# A nanobody loop against an ASCH domain

The surface this nanobody covered on its target, an ASCH domain-containing protein from Actinomycetota, was a mix of greasy and acidic chemistry. A loop near the target's N-terminus offered exposed backbone, a nearby helix supplied aromatic side chains, and glutamates lay around both. Every structure and binding effect here is an estimate from computational modelling, and none was measured.

Target sequence: MLELGLPGSHRARLNALVMAQQKTATAGLWDEYLEEGELVEEVGEHLYLVNDLGEPIGEIEVTRVDIRKFKDVDLEFALAEGESFEDIEHWRKEHRAFWSANAEPEMQSAGHEGWRITNESLVVCVWFRLVKRNS

Starting nanobody: EVQLVESGGGLVQPGGSLRLSCTTSTSISRFDLTGWYRQAPGKQRELVASISKSGTTKYADSMKGRFTISRDNARNTVFLEMNNLTTEDTAVYYCNALRLLDPDSARGYWGQGTQVTVSS

Backbone model:
């Protein structure tokens, strides 16, 4: 499943961007994949896009997966996220703030003392396309 | 792999009480939102209650005052206390947990559900 944002107006907006084919990518933090024991998405993998109730509203296919250093994430990816990032520095500012507030405390409490988001941190860049709309 | 396991469902008479538990295989403090949903036969799934990482709770209007959601981080468990049950509360109850991966994406997990049946 692909669940975007938190339930409510934020998820509805992000889902609308995917359904309009304006959002074709999403990001995650490699170290969190490892900590949670989750596999990175694979090219050709299908994921259900879901509403607030966890019900499928559409289907996406993973088309590309890149693992890049935070400093190496480029504008093409930032634009594909569909969130109106105007430049790569805006994308970096938003994601550094997010991961500093959310990932750092959780990684440290999980036993990774001193873990911090840095320019060398690995970002999982997942590209996808909409392949089915549930009517 | 993160797993959610519900327990505490069963058969209860009208006016009775039940406590549902949902135990996560990882630290529950990692989830930005956890909660309970239910689906009765022939109806759409609906939110019952949710609790955020900060402890903020939300209840569907019909559950206010009868149901209480709580979280025990030490046990990696979210609870639903259900009081004054009626036959309209008969449903499969599902636990959900959601973790934000970046500002606009999340990874969600659902339990298999636990049956609650309110019948005289």

Residues are numbered sequentially along each chain, with no antibody numbering scheme. Most of the modelled contacts came from the binder's third variable loop, CDR3. Each design added replacements to the baseline, meaning the best design up to that point.

## The base of CDR3

The binder was altered by L98S, and its predicted grip on the target tightened. The leucine, at the start of CDR3, had rested against target E3 and L6, whereas the serine only grazed target L6 and P7.

The surroundings shifted as well. In CDR1, binder D32 and L33 came into contact with target L6, and binder R30 took over a salt bridge to target E106 from binder K53. Binder R30 lost contact with target E35, and binder D102 lost a hydrogen bond to target H95. The smaller side chain may have let CDR1 settle closer. L98S became the baseline.

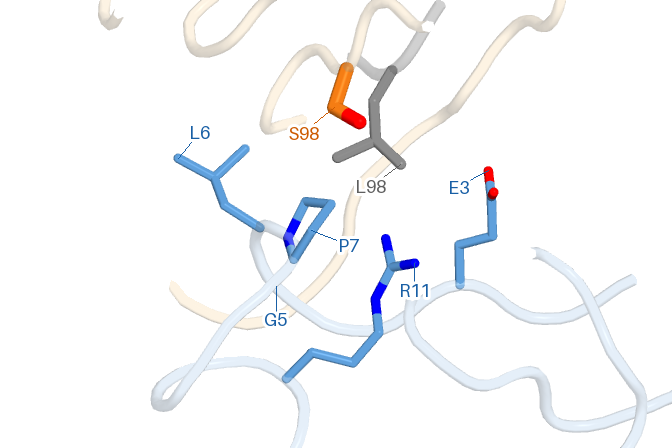
L98S near target E3, G5, L6 and P7, with the old side chain in gray, the new one in orange and target residues in blue. Dashes in these pictures mark polar contacts in a single prediction; a bond that most other predictions lack is treated as absent in the text.

## CDR3 between the N-terminal loop and the aromatic helix

Here is what R30K+L100P did: it lowered predicted affinity sharply, leaving no reliable bound structure. Binder R30 had formed salt bridges with target E36 and E106, while binder L100 lay against target G5, L6 and F98. Lysine keeps the charge, but proline shortens the hydrophobic side chain and restricts the backbone. That made L100P the likelier culprit, though the pair could not be separated.

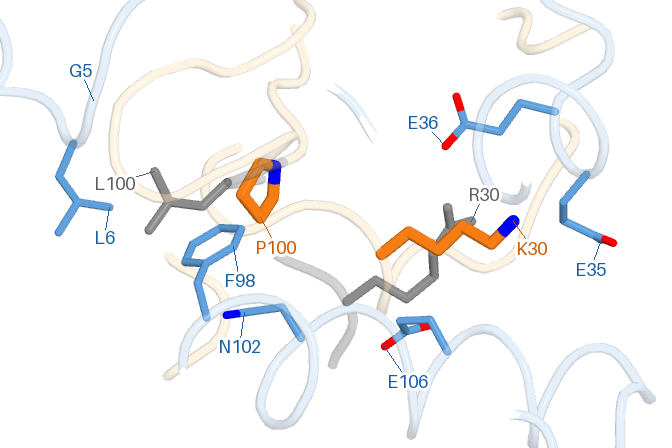
R30K+L100P with target G5, L6, E36, F98 and E106.

The L100W variant was modelled as a far worse binder than the baseline, and its position on the target was uncertain. Because this replacement came alone, hydrophobic character was evidently not enough at position 100. Tryptophan's rigid double ring probably did not fit the space that leucine filled between target G5, L6 and F98.

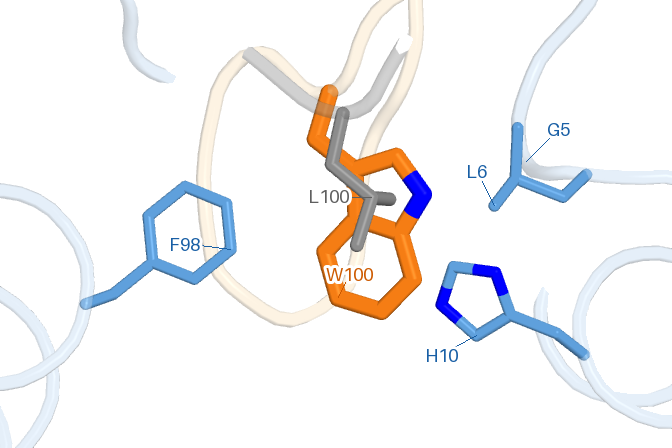
L100W among target G5, L6, H10 and F98.

After R30P+G108R, the predicted interface was much less stable, with no dependable binding arrangement. Proline removed the charge that binder R30 had paired with target E36 and E106. Binder G108 had hydrogen-bonded through its backbone to target E3, and a long arginine may have crowded that approach despite its complementary charge. Either replacement could have been responsible.

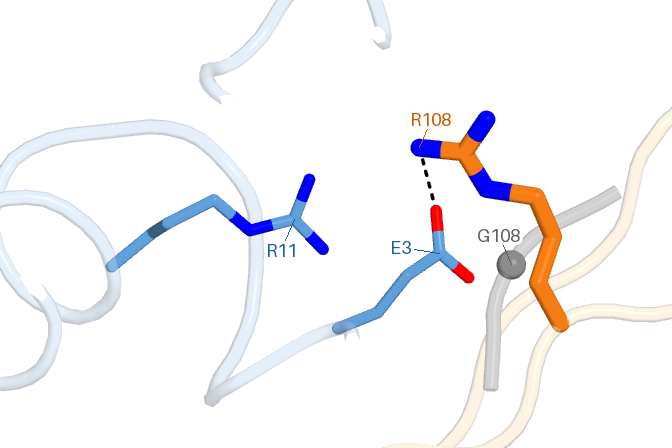
G108R beside target E3 and R11.

D102V+Y109K made for a much weaker binder in the prediction, which could not place it with any certainty. Binder D102 had touched target A27 and W99 and hydrogen-bonded to the A27 backbone, although it sat near the like-charged target E81. Valine removed that repulsion along with all side-chain hydrogen bonding. Binder Y109 had only brushed target E36, so its contacts explained little.

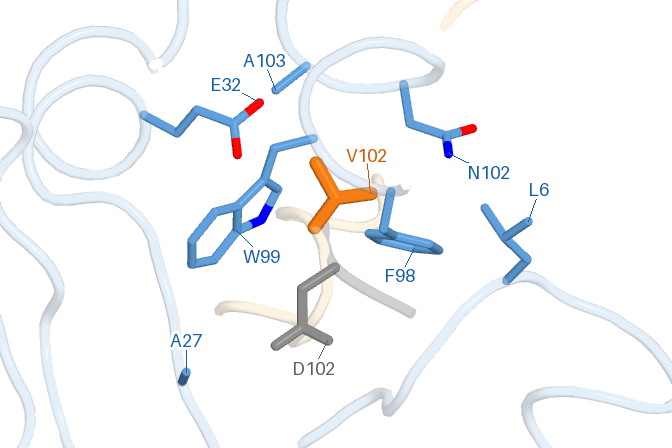
D102V with target A27, E32, F98 and W99.

## Along the target's N-terminal loop

With S98R+A106I, the computed grip loosened greatly and no trustworthy complex emerged. Binder A106 had made a backbone-to-backbone hydrogen bond with target E3 and rested on target G5, while binder S98 sat lightly by target L6 and P7. Such backbone pairing needs the chains close together, and either larger side chain might have held them apart.

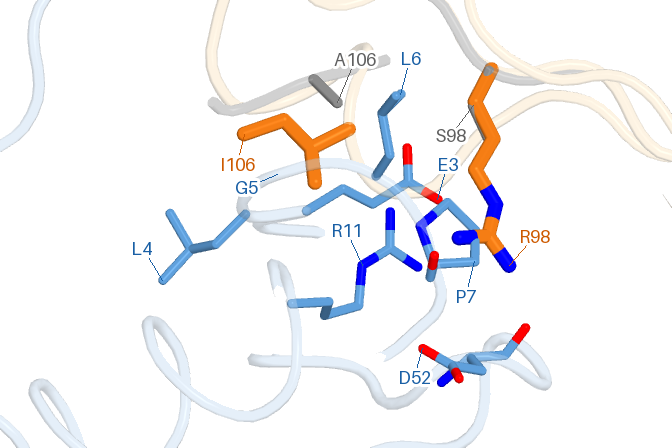
S98R+A106I laid onto the earlier design's pose, near target E3, G5, L6 and P7.

L100I+R107Y cut predicted affinity steeply and left the binding mode unresolved. Isoleucine moved the branch point of binder L100 next to the backbone, changing the shape offered to target G5, L6 and F98. Tyrosine removed the positive charge of binder R107, which had lain against target E38. Both shape and charge could have mattered.

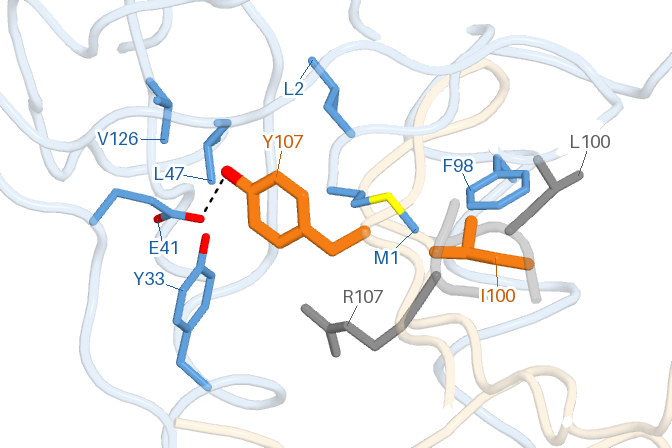
L100I+R107Y with target Y33, E41 and F98.

The S98F+D104L variant was predicted to bind far worse than the baseline, with no convincing placement. Binder D104 had paired its backbone with target G5, touched target L14 and formed a salt bridge with target K23. Leucine relieved the charge conflict with nearby target E81 and E83 but gave up that bridge. Phenylalanine also returned bulk to binder position 98, so the blame remained shared.

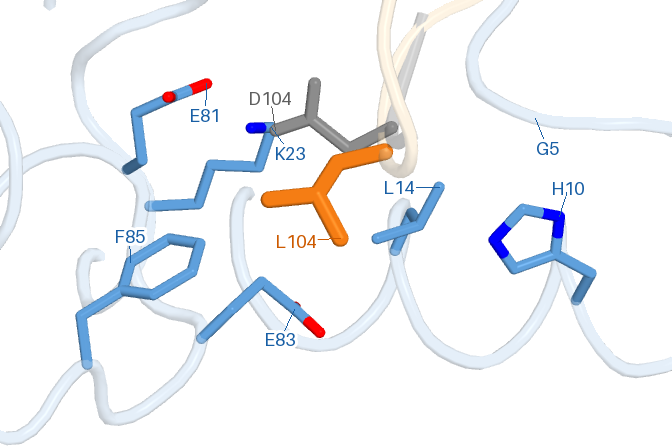
D104L among target G5, L14, K23, E81 and E83.

The modelled interface after D102E+R107Y was far less stable, and the binder found no well-defined position. Glutamate kept the negative charge of binder D102 near target E81, and its extra length may have spoiled the hydrogen bond to the target A27 backbone. R107Y, which removed a positive charge beside target E38, had now appeared in two poor designs, but never alone.

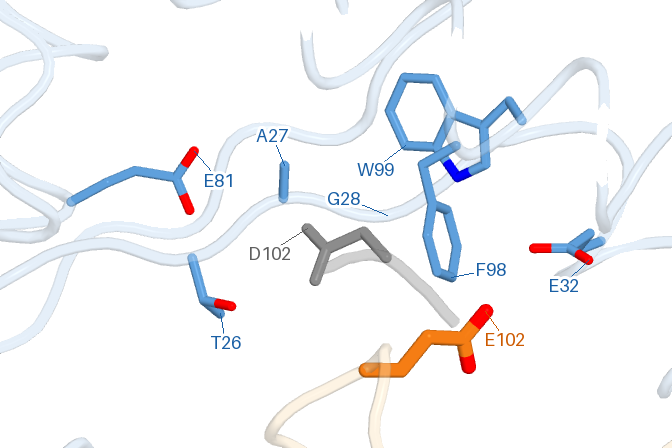
D102E laid onto the earlier design's pose, near target A27, E32, E81 and W99.

L100E+A106L made for a much poorer predicted binder, without a credible bound geometry. Glutamate put a charge where binder L100 had met the nonpolar target L6 and F98. Leucine added bulk where binder A106 approached target E3 and G5. Either could have disrupted the fit.

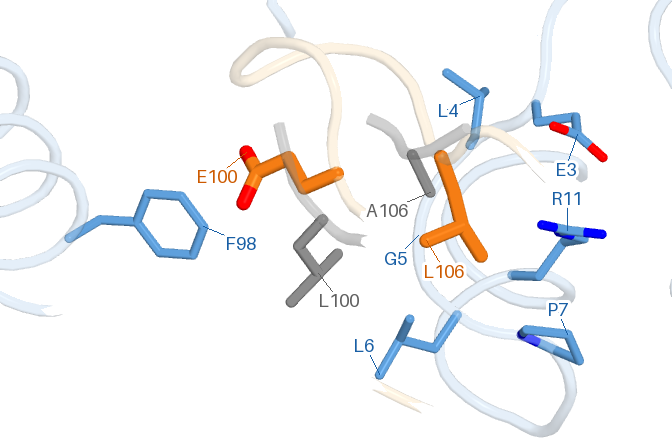
L100E+A106L laid onto the earlier design's pose, near target E3, G5, L6 and F98.

## The contacts with target E3 and W99

The binder was next altered by L101H+G108S, and its predicted grip tightened greatly. Binder H101 made the same backbone hydrogen bond to target W99 as the leucine had. Binder S108 kept glycine's backbone bond to target E3 and added a side-chain hydrogen bond to it.

Elsewhere, binder L100 reached target H10, binder R107 formed a salt bridge with target E38, and binder D102 moved away from target E81. Binder R30 lost its bridge to target E36, and binder A106 its contact with target G5. The serine hydroxyl offered the most direct explanation, although histidine may have contributed. This design became the baseline.

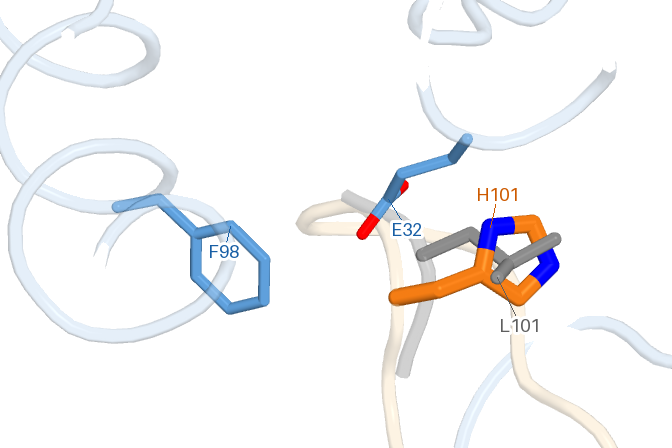
L101H near target E32 and F98.

Here is what H101L+D102T did: it raised predicted affinity further. Restoring leucine at binder position 101 left the backbone bond to target W99 intact. Binder D102 had by now been hydrogen-bonding to target W99 while sitting close to the like-charged target E32. Threonine lost that bond but stayed against W99 and removed the repulsion, plausibly a worthwhile trade.

Binder A106 also regained target G5, and binder Y109 hydrogen-bonded to target E36, while binder D104 lay less snugly against target K23. Both replacements were carried forward, so the gain could not be assigned to threonine alone.

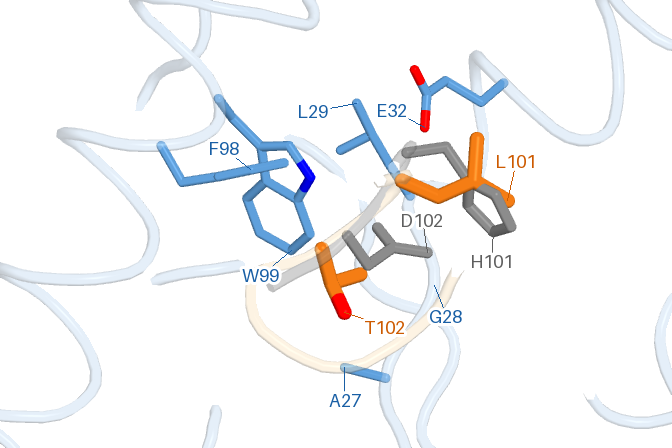
H101L+D102T with target A27, E32, F98 and W99.

The L33T+L101I variant was computed to be a worse binder than the baseline. In CDR1, binder L33 had rested on target P7, whereas the smaller, more polar threonine only skimmed target L6. Binder I101 preserved the backbone bond to target W99. Binder A106 lost target G5, and binder R107 gained contact with target E36. The missing hydrophobic contact at position 33 was a plausible cause, though it was not isolated.

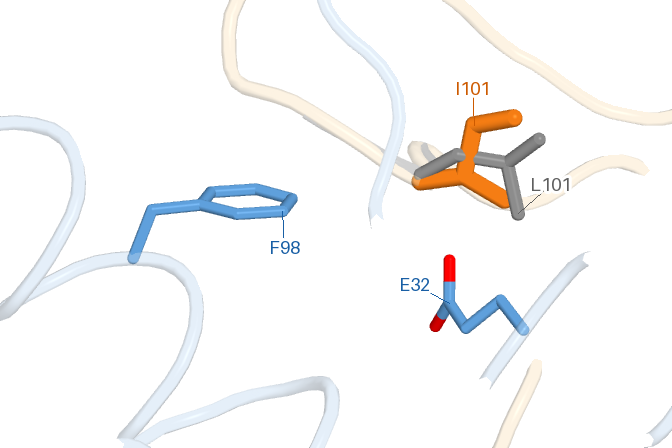
L101I near target E32 and F98.

## The pocket around target H10 and F98

After L100I alone, the predicted interface was less stable. Binder L100 had touched target G5, L6, H10 and F98. Isoleucine kept L6 and F98 and reached target N102, but lost G5 and H10. Binder P103 also lost its backbone hydrogen bond to target H10. Since the two side chains are isomers, the pocket appeared to be sensitive to shape.

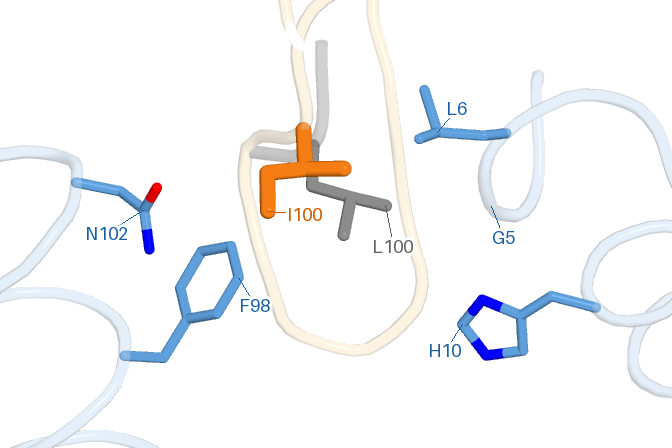
L100I among target G5, L6, H10, F98 and N102.

L100N+P103V made for a far worse binder in the model. Asparagine at binder position 100 also lost target G5 and H10, and it set a polar amide against target L6 and F98. Binder V103 retained proline's contacts with target H95 and F98 but lost target E94 and the backbone bond to H10. New contacts from binder T102 to target A27 and G28, and from binder D104 to target K23, did not compensate. Losing proline's rigidity may have added to the damage.

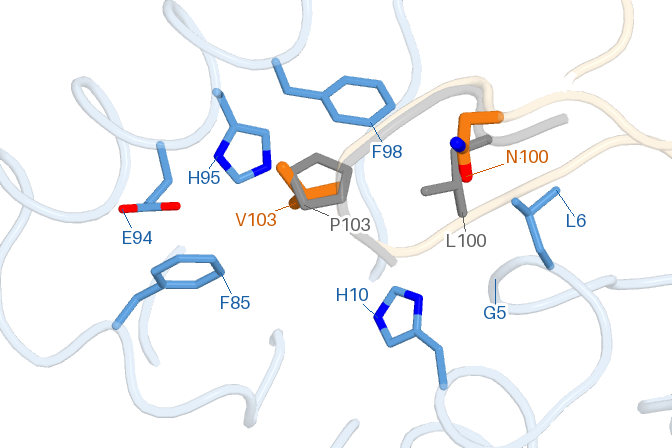
L100N+P103V with target G5, L6, H10, E94, H95 and F98.

## What this target wants from a binder

The best design was the one produced by H101L+D102T. It differed from the start by L98S+D102T+G108S and was predicted to bind far better, with a confidently modelled interface.

Final nanobody: EVQLVESGGGLVQPGGSLRLSCTTSTSISRFDLTGWYRQAPGKQRELVASISKSGTTKYADSMKGRFTISRDNARNTVFLEMNNLTTEDTAVYYCNASRLLTPDSARSYWGQGTQVTVSS

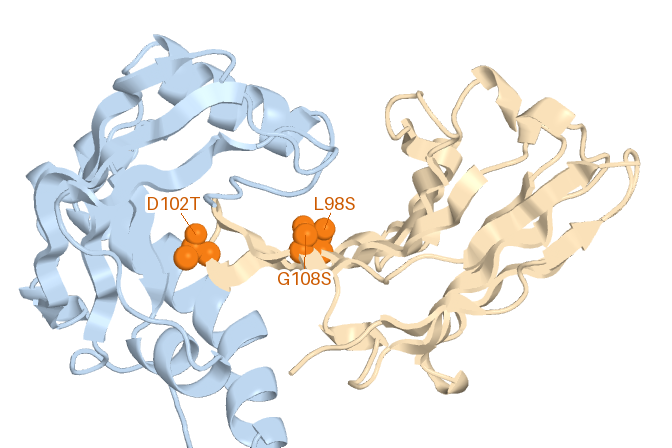
The final complex, with the target in pale blue, the binder in pale orange and the side chains that differ from the start as orange spheres.

The predictions favored leucine at binder position 100, between target G5, L6, H10 and F98. Tryptophan and isoleucine each did worse as single replacements, and no design with proline, glutamate or asparagine there improved. Binder P103 against the aromatic helix and L33 against target P7 also seemed worth keeping.

Along the target's N-terminal loop, the models favored small side chains and close backbone pairing: serine at binder 98, alanine at 106 and a hydrogen-bonding serine at 108. Position 101 bonded through its backbone with every residue tried, and small, neutral, polar threonine suited position 102. Around this core, the best design paired binder R30, R99 and R107 with target glutamates, and binder D104 with target K23.

On evidence drawn mostly from paired replacements, the predictions argued against adding bulk at 98, 106 or 108, keeping an acid at 102, or giving up those salt bridges.